The target is a ChrR-like cupin domain-containing protein, with the sequence: MESILDVIKQEWEQPKGFDPGIEQIVVNDTLDETNKKGIRTRFVRFAPGAKTQVKFIHDYHEEVYLVQGDQILLDEGELQPLQAYQQGHYFTRPAGTFHGPFSSNSGCILLEVHYYNK

The starting antibody Fv has the sequence: VH: EVQLVESGGSVVQPGRALRLSCAASGIILYNNKIYWVRQAPGKGLEWLGVIRAFRGDTYYADSVKGRFTISRDNSKNTLYLQMNSLRIEDTAVYYCAKILSTFGLIPTRTMVWGQGTTVTVSS VL: QSVLTQPRSVSGSPGQSVTISCTGTSSDGRDYKVDSWYQQHPGKAPKFMIYDTRPSDSGVPDRFSGSKSGNTASLIISGLQAEDEADYYCSSKAGNNSLVFGGGTQLTVL

Structure prediction before any mutation:
Amino acid sequence: MESILDVIKQEWEQPKGFDPGIEQIVVNDTLDETNKKGIRTRFVRFAPGAKTQVKFIHDYHEEVYLVQGDQILLDEGELQPLQAYQQGHYFTRPAGTFHGPFSSNSGCILLEVHYYNK
Amino acid sequence: EVQLVESGGSVVQPGRALRLSCAASGIILYNNKIYWVRQAPGKGLEWLGVIRAFRGDTYYADSVKGRFTISRDNSKNTLYLQMNSLRIEDTAVYYCAKILSTFGLIPTRTMVWGQGTTVTVSS
Amino acid sequence: QSVLTQPRSVSGSPGQSVTISCTGTSSDGRDYKVDSWYQQHPGKAPKFMIYDTRPSDSGVPDRFSGSKSGNTASLIISGLQAEDEADYYCSSKAGNNSLVFGGGTQLTVL
């Protein structure tokens, strides 16, 4: 079914447990974690200077496109910069891959696709 | 342009039921989160509930939980507020509303309200 | 009872500044963070005025602003005008699945 969404008409919302400077707009959500199927597409926004504190892991696959700004991979312990990414970088993360924590100096917008293989 | 138009308000007796409608244009309700809010005469704004995009999970204020139900008809792009076991204190102007945010690193926010529909519960 | 507490009324003279406070309180220990302010003239639907501490769009006069300290937010109206006489509500999304309003403050311009 075709779905047309105007993201400039959406509400940014903060995922539970995230730093106040990190918000999302979900644009498609059929992800069913109980039955391990479906897809979720969202935009994630980091305000300038926002960061996460710990690594992430999940049982769905994830693909991420850095739409705007910068993202910095941090070491989990001391949160020191390990690697910098910028607009145009694309990430593919198989299910069960640890990733993060992250920060952003200028702020960033990410496009994320979460999915199970069926 | 996003527009929301409420309808279905009327005068009803206590204990009766009434269904309000919220017709949307400029958005597809399936993709959008919509709030219901009311205002009793001479009183403040009171949030009643919300329906989320996609799966359409609903959440309600304690004051109406169990009596009011929000539903969505995607083919008509219309929301409904089913109000059961109406009480005199449910007398109010009822609004549906949508929060709009800009897309960017430092978003702004505004809200679209309908003009409201009036429910009067009296014997 | 609202978990967001506002004064019932405030007043000011044209040209002066007024401040309307809003404090989030909760008997269950949660702090409600006020994120918005609305203006409502009699007989009209509410108008969204302030998101966080700034006017929501270019249609809101610059004399409206907000501030935040802890769980208290303030709406600040400088250069008060007669048309600012209205009811003002603070609100909090209290997470993503609700929209909590304060009890409202009646502003009188004398």
């Amino acid at each position: 079914m075709e779905s047309i969404l105007d993201v400039i008409k959406q509400e940014w919302e903060q995922p539970k447990g995230f730093d106040p400077g990190i918000e999302q707009i979900v644009v498609n959500d059929t992800l069913d974690e109980t039955n391990k199927k479906g897809i979720r597409t969202r935009f994630v926004r980091f305000a300038p200077g926002a960061k996460t504190q710990v690594k992430f892991i999940h049982d769905y696959h994830e693909e991420v496109y850095l739409v705007q700004g910068d993202q910095i991979l941090l070491d989990e312990g001391e949160l020191q910069p390990l690697q910098a990414y910028q607009q145009g970088h694309y990430f593919t993360r198989p299910a069960g891959t640890f990733h993060g924590p992250f920060s952003s100096n200028s702020g960033c917008i990410l496009l994320e696709v979460h999915y199970y293989n069926k | 342009e996003v527009q929301l138009v409420e309808s279905g308000g009327s005068v009803v007796q206590p204990g009766r039921a009434l269904r309000l409608s919220c017709a949307a244009s400029g958005i597809i309700l399936y993709n959008n989160k919509i709030y219901w809010v009311r205002q009793a005469p001479g009183k403040g704004l009171e949030w009643l509930g919300v329906i989320r995009a996609f799966r359409g999970d609903t959440y309600y204020a304690d004051s109406v939980k169990g009596r009011f139900t929000i539903s969505r008809d995607n083919s008509k792009n219309t929301l409904y507020l089913q109000m059961n076991s109406l009480r005199i204190e449910d007398t109010a102007v009822y609004y549906c509303a949508k929060i709009l945010s800009t897309f960017g690193l430092i978003p702004t926010r505004t809200m679209v309200w309908g003009q409201g529909t009036t429910v009067t519960v009296s014997s | 009872q609202s978990v967001l507490t506002q004064p019932r009324s405030v007043s000011g003279s044209p040209g002066q500044s007024v401040t309307i406070s809003c404090t989030g309180t909760s008997s269950d220990g949660r702090d409600y963070k006020v994120d918005s302010w609305y203006q409502q003239h009699p007989g009209k639907a509410p108008k969204f005025m302030i998101y966080d501490t700034r006017p929501s769009d270019s249609g809101v006069p610059d004399r409206f602003s907000g501030s935040k300290s802890g769980n208290t937010a303030s709406l600040i109206i400088s250069g008060l005008q007669a048309e600012d006489e209205a009811d003002y509500y603070c609100s909090s999304k209290a997470g993503n699945n609700s929209l909590v309003f304060g009890g409202g403050t009646q502003l009188t311009v004398l």

Numbering is sequential along each chain. Binder residues are labelled VH or VL, and unlabelled residues belong to the target. The site combines a polar loop from Lys9 to Glu13, a hydrophobic patch of Val7, Trp12, Phe43 and Ile109, and a strand from Val26 to Asp29. All structures and binding outcomes here are computed rather than measured.

## Step 1

The starting design receives VH p.Leu100Tyr, p.Phe103Met and p.Pro107Asp. VH Leu100 contacts Lys9, VH Phe103 covers the hydrophobic patch, and VH Pro107 rests against Trp12 and Arg45.

Predicted affinity sinks far below that of the start, which remains the current lead. The variant cannot be placed reliably, but losing an aromatic ring and adding charge near Trp12 may both hurt.

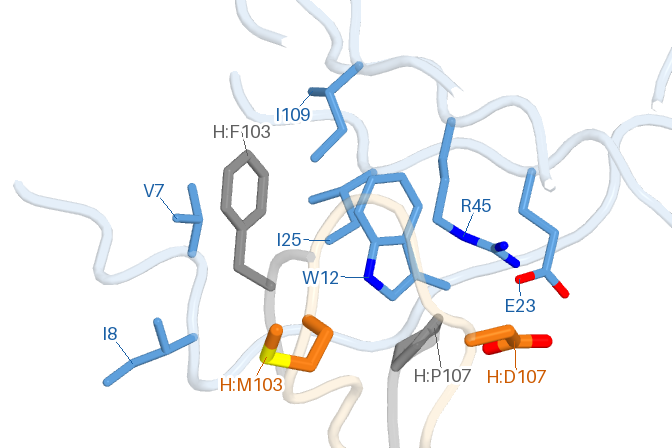
VH p.Phe103Met and p.Pro107Asp on the earlier pose near Trp12, Arg45 and Ile109, with old side chains gray, new ones orange and target residues blue. Each close-up shows one of several predicted models, with close polar atoms joined by dashes; some don't hold up in repeat predictions, and the text doesn't count them.

## Step 2

The swaps are VH p.Gly26Asn, p.Leu105Tyr and p.Arg109Asp. The VH Gly26 backbone hydrogen-bonds to Lys9, and VH Arg109 grazes Trp12. VH Leu105 lies against Gln68 and Gly107 to Ile109, with its backbone bonded to Arg45.

According to the prediction, the swaps make the binder much worse at holding the target. No dependable pose emerges; tyrosine may be too bulky for the leucine's niche.

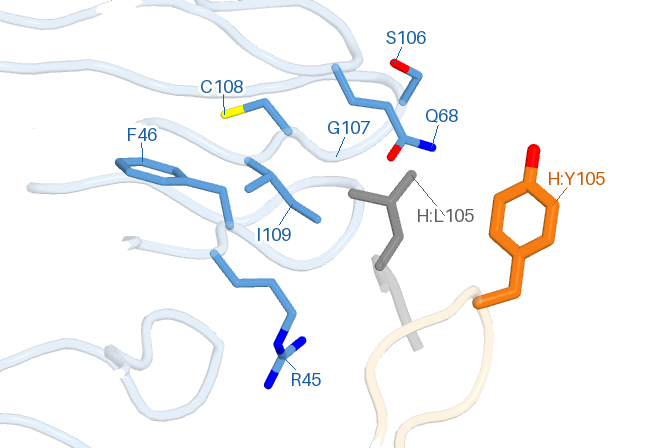
VH p.Leu105Tyr on the earlier pose near Arg45, Gln68 and Ile109.

## Step 3

VH p.Ile28Phe accompanies VH p.Tyr35His. VH Ile28 has no stable partner, while VH Tyr35 touches and hydrogen-bonds to Glu11.

Computed affinity decreases sharply. With no trustworthy pose, contacts cannot explain why.

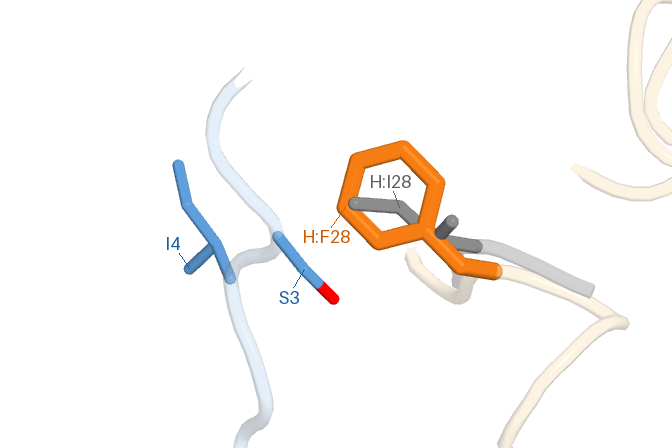
VH p.Ile28Phe with Ser3 and Ile4.

## Step 4

This step combines VH p.Asn32Tyr, p.Tyr35Ile and p.Ser101Thr. The original residues hydrogen-bond to Gln10, Glu11 and the Gln10 backbone, respectively.

Modelled recognition of the target is far poorer. The pose is uncertain, though disturbing several neighbouring polar contacts is a plausible cause.

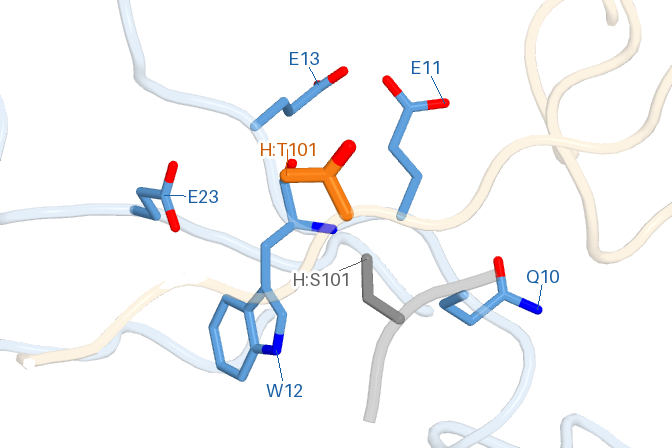
VH p.Ser101Thr on the earlier pose near Gln10, Glu11 and Trp12.

## Step 5

VH p.Asn31Asp and p.Ser101Asp add acids to CDR-H1 and CDR-H3. VH Asn31 hydrogen-bonds to Ser3 and touches Leu5, while VH Ser101 pairs backbones with Gln10.

The pair appears beneficial to predicted binding, and the variant becomes the current lead. VH Asp101 keeps the pairing, rests against Glu11 and Trp12, and hydrogen-bonds to the Trp12 backbone. VH Asp31 merely brushes Gln10. Better anchoring of the polar loop may explain the gain, although neither swap is tested alone.

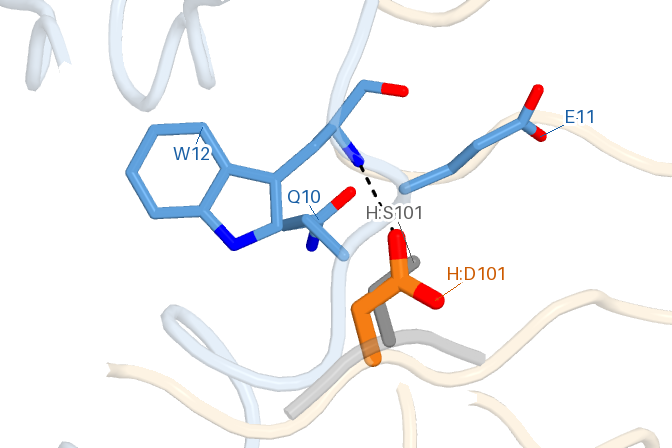
VH p.Ser101Asp with Gln10, Glu11 and Trp12.

## Step 6

VH p.Arg109His is paired with VL p.Lys93Leu. VH Arg109 skims Glu11 and Trp12, and VL Lys93 forms a salt bridge with Glu11.

Expected affinity drops far below the current lead's. No reliable pose is found; removing two positive charges near Glu11 may be responsible.

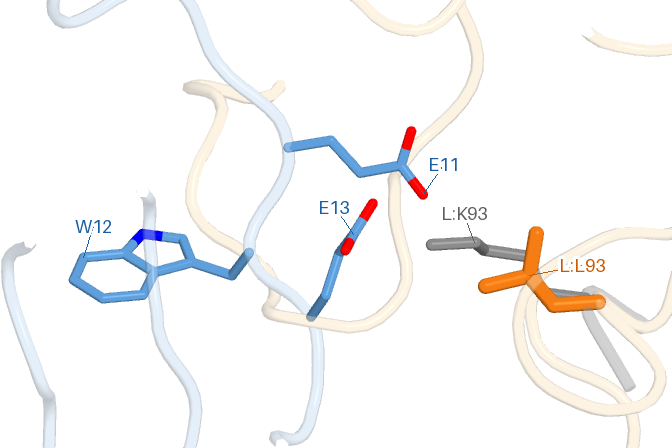
VL p.Lys93Leu on the earlier pose near Glu11, Trp12 and Glu13.

## Step 7

The swaps are VH p.Asp31Tyr, p.Pro107Phe and p.Arg109Ile. Of the old residues, only VH Pro107 makes substantial contact, with Trp12 and Arg45.

The prediction makes this binder much worse at holding the target. Its placement is unresolved, but replacing a compact, rigid proline could distort CDR-H3.

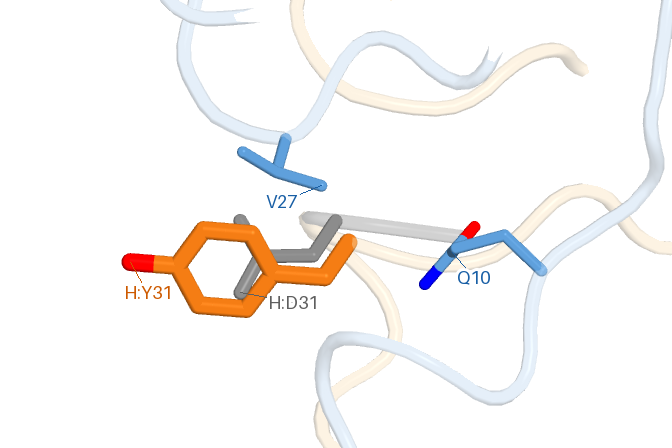
VH p.Asp31Tyr on the earlier pose near Gln10 and Val27.

## Step 8

VH p.Ala53Lys joins VH p.Leu100Ile. VH Ala53, in CDR-H2, has no lasting contact, and VH Leu100 leans on Lys9.

Predicted affinity increases, and both swaps are carried forward. VH Lys53 hydrogen-bonds to Gln10 and the Val26 backbone, while VH Ile100 still meets Lys9. VH Phe54 gains Leu5, VH Pro107 loses Trp12, and the backbone bond to Arg45 moves from VH Leu105 to VH Gly104. Lysine's reach, linking loop and strand, is the likeliest benefit.

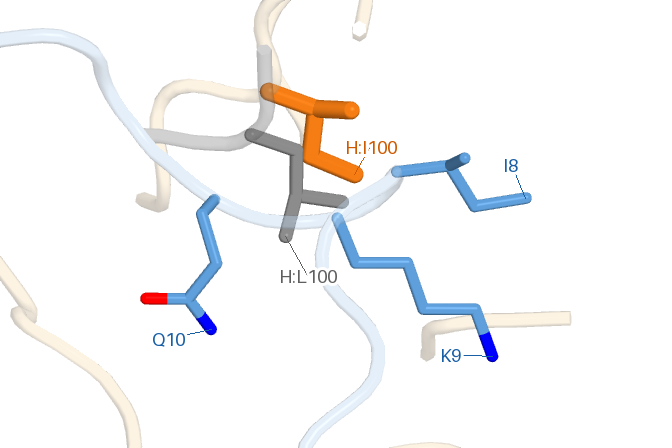
VH p.Leu100Ile with Ile8, Lys9 and Gln10.

## Step 9

This step tests VH p.Asp31Glu with VL p.Asn96Tyr. In the current lead, VH Asp31 hydrogen-bonds to Ser3 and Gln10 and touches Leu5. VL Asn96 contacts Glu13 and bonds to the Gln14 backbone.

Modelled recognition is intact but no better, so the lead stands. VH Glu31 preserves the aspartate's contacts, while VL Tyr96 trades the Gln14 bond for contact with Pro15, apparently an even exchange.

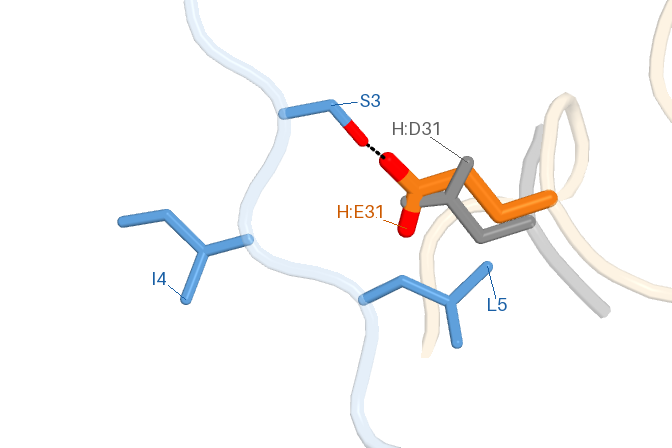
VH p.Asp31Glu with Ser3, Ile4 and Leu5.

## Step 10

VH p.Ile27Ala and p.Asp31Lys both alter CDR-H1. VH Ile27 only grazes Lys9, whereas VH Asp31 engages Ser3, Leu5 and Gln10.

The pair appears strongly detrimental to computed binding. No credible pose results. Lysine may suit the Ser3 region poorly, or alanine may leave CDR-H1 less well supported.

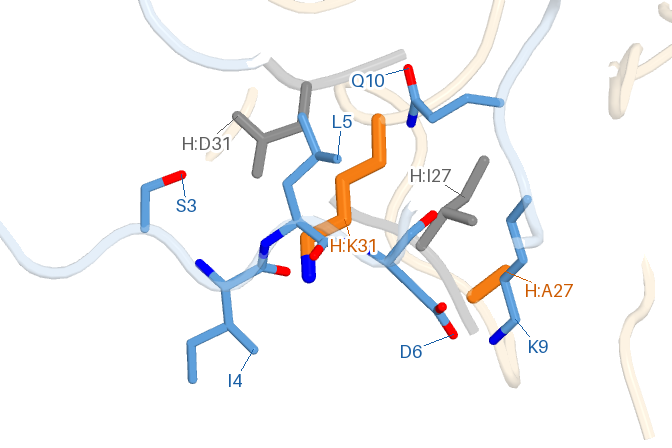
VH p.Asp31Lys and p.Ile27Ala on the earlier pose near Ser3, Leu5, Lys9 and Gln10.

## Step 11

VH p.Phe103Val is combined with VL p.Lys93His. VH Phe103 spans the hydrophobic patch and Ile8, and VL Lys93 pairs with Glu11.

Predicted affinity falls far below the current lead's. The pose is undetermined, but valine probably cannot fill the patch, and mostly neutral histidine offers Glu11 little countercharge.

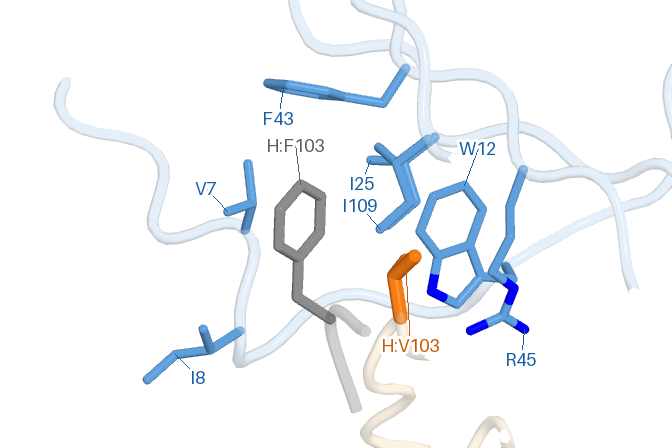
VH p.Phe103Val on the earlier pose near Val7, Trp12, Phe43 and Ile109.

## Step 12

The swaps are VH p.Tyr35Trp and p.Gly104Ser. VH Tyr35 hydrogen-bonds to Glu11, as the VH Gly104 backbone does to Arg45.

According to the prediction, the binder holds the target about as well as before, and neither swap is kept. VH Trp35 loses steady contact, and the VL Lys93 salt bridge disappears. VH Ser104 only brushes the target, but VH Phe103 gains Ile25, VH Leu105 regains Arg45 and VH Pro107 regains Trp12. These gains may offset the losses at Glu11.

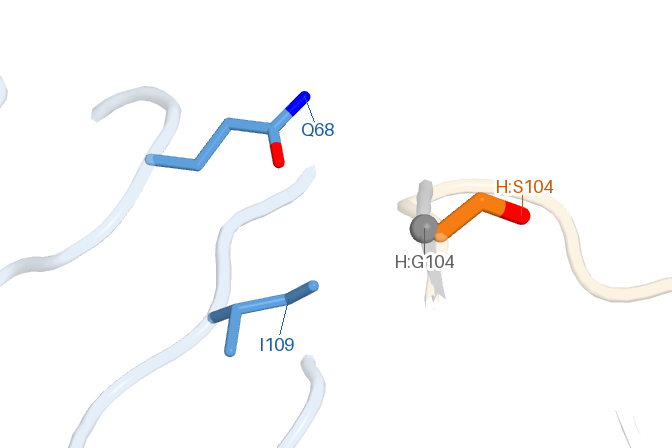
VH p.Gly104Ser with Gln68 and Ile109.

## Step 13

VH p.Tyr35Arg and p.Ile99Tyr replace two residues lying against Glu11, the first also hydrogen-bonded to it.

Computed affinity is maintained, leaving the lead unchanged. VH Arg35 forms a salt bridge with Glu11 and VH Tyr99 rests against it, suggesting that comparable contacts replace the old ones.

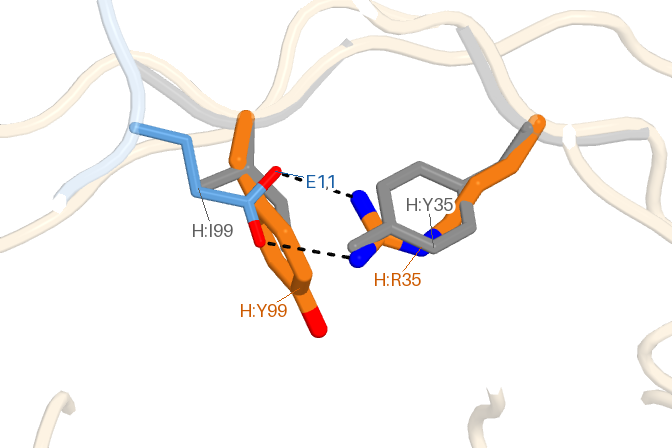
VH p.Ile99Tyr and p.Tyr35Arg with Glu11.

## Step 14

VH p.Gly26Arg accompanies the reversion VH p.Ile100Leu. Both old residues meet Lys9, the glycine through a backbone hydrogen bond.

Predicted recognition is essentially unchanged, and the lead stays. VH Arg26 scarcely reaches Lys9, while VH Leu100 keeps its contact. Tolerance of the reversion suggests, without proving, that VH Lys53 drives the gain in step 8.

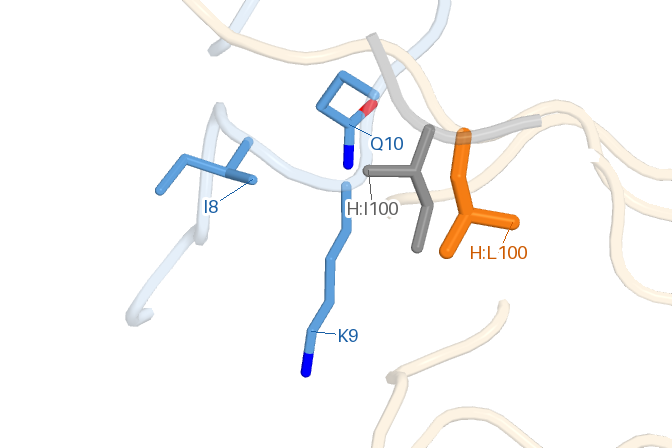
VH p.Ile100Leu with Ile8, Lys9 and Gln10.

## Step 15

VH p.Gly104Ser and p.Ile106Thr are combined with VL p.Asn96Asp. VH Gly104 bonds to Arg45, VH Ile106 lacks a steady partner, and VL Asn96 engages Glu13 and Gln14.

The combination appears beneficial to predicted binding and becomes the current lead. VH Ser104 skims Trp12, Arg45 and Ile109, and VH Thr106 grazes Pro48. VL Asp96 keeps the Gln14 backbone bond and adds packing there, despite the like charge of nearby Glu13. Elsewhere, VH Tyr30 and VH Asn74 reach Met1, and VH Asp31 settles against Ser3. A small shift in pose may contribute, but the local contacts do not clearly explain the gain.

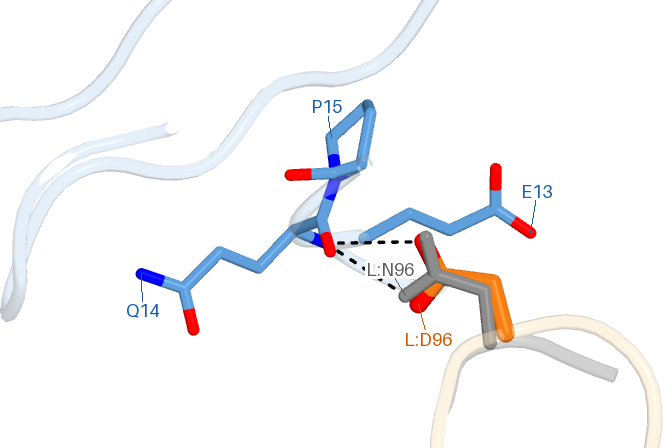
VL p.Asn96Asp with Glu13, Gln14 and Pro15.

## Final design and target preferences

The step 15 variant is the best overall, with predicted binding far better than the start's. It carries VH p.Asn31Asp, p.Ala53Lys, p.Leu100Ile, p.Ser101Asp, p.Gly104Ser and p.Ile106Thr, plus VL p.Asn96Asp.

Its sequence is: VH: EVQLVESGGSVVQPGRALRLSCAASGIILYDNKIYWVRQAPGKGLEWLGVIRKFRGDTYYADSVKGRFTISRDNSKNTLYLQMNSLRIEDTAVYYCAKIIDTFSLTPTRTMVWGQGTTVTVSS VL: QSVLTQPRSVSGSPGQSVTISCTGTSSDGRDYKVDSWYQQHPGKAPKFMIYDTRPSDSGVPDRFSGSKSGNTASLIISGLQAEDEADYYCSSKAGDNSLVFGGGTQLTVL

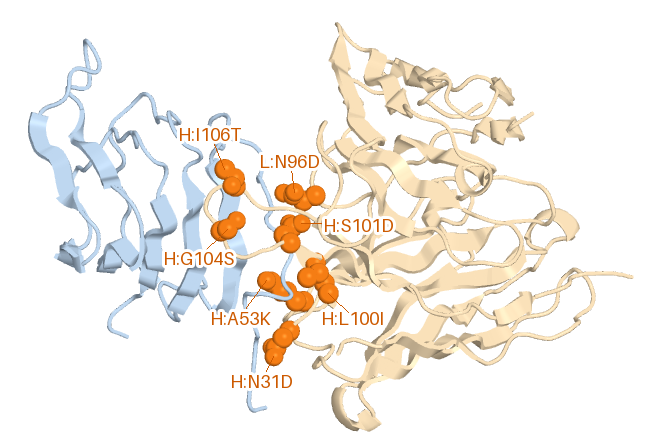
The final complex, with the target pale blue, the binder pale orange and side chains that differ from the start as orange spheres.

The predictions favor a hydrophobic CDR-H3 surface over Trp12, Phe43 and Ile109, formed by aromatic VH Phe103, aliphatic VH Leu105 and compact VH Pro107. Around it they favor hydrogen-bonding side chains: an acid at VH 31 for Ser3, VH Asp101 for the Trp12 backbone, and VH Lys53 for Gln10 and Val26. Positive VH Lys33, VH Arg52 and VL Lys93 complement Glu11 and Glu13.

VH 26, 35, 99 and 100 and VL 96 accept some variation. The predictions disfavor replacing the hydrophobic trio, removing positive charge at VL 93 or VH 109, and placing lysine or tyrosine at VH 31, although each warning rests on swaps made in combination.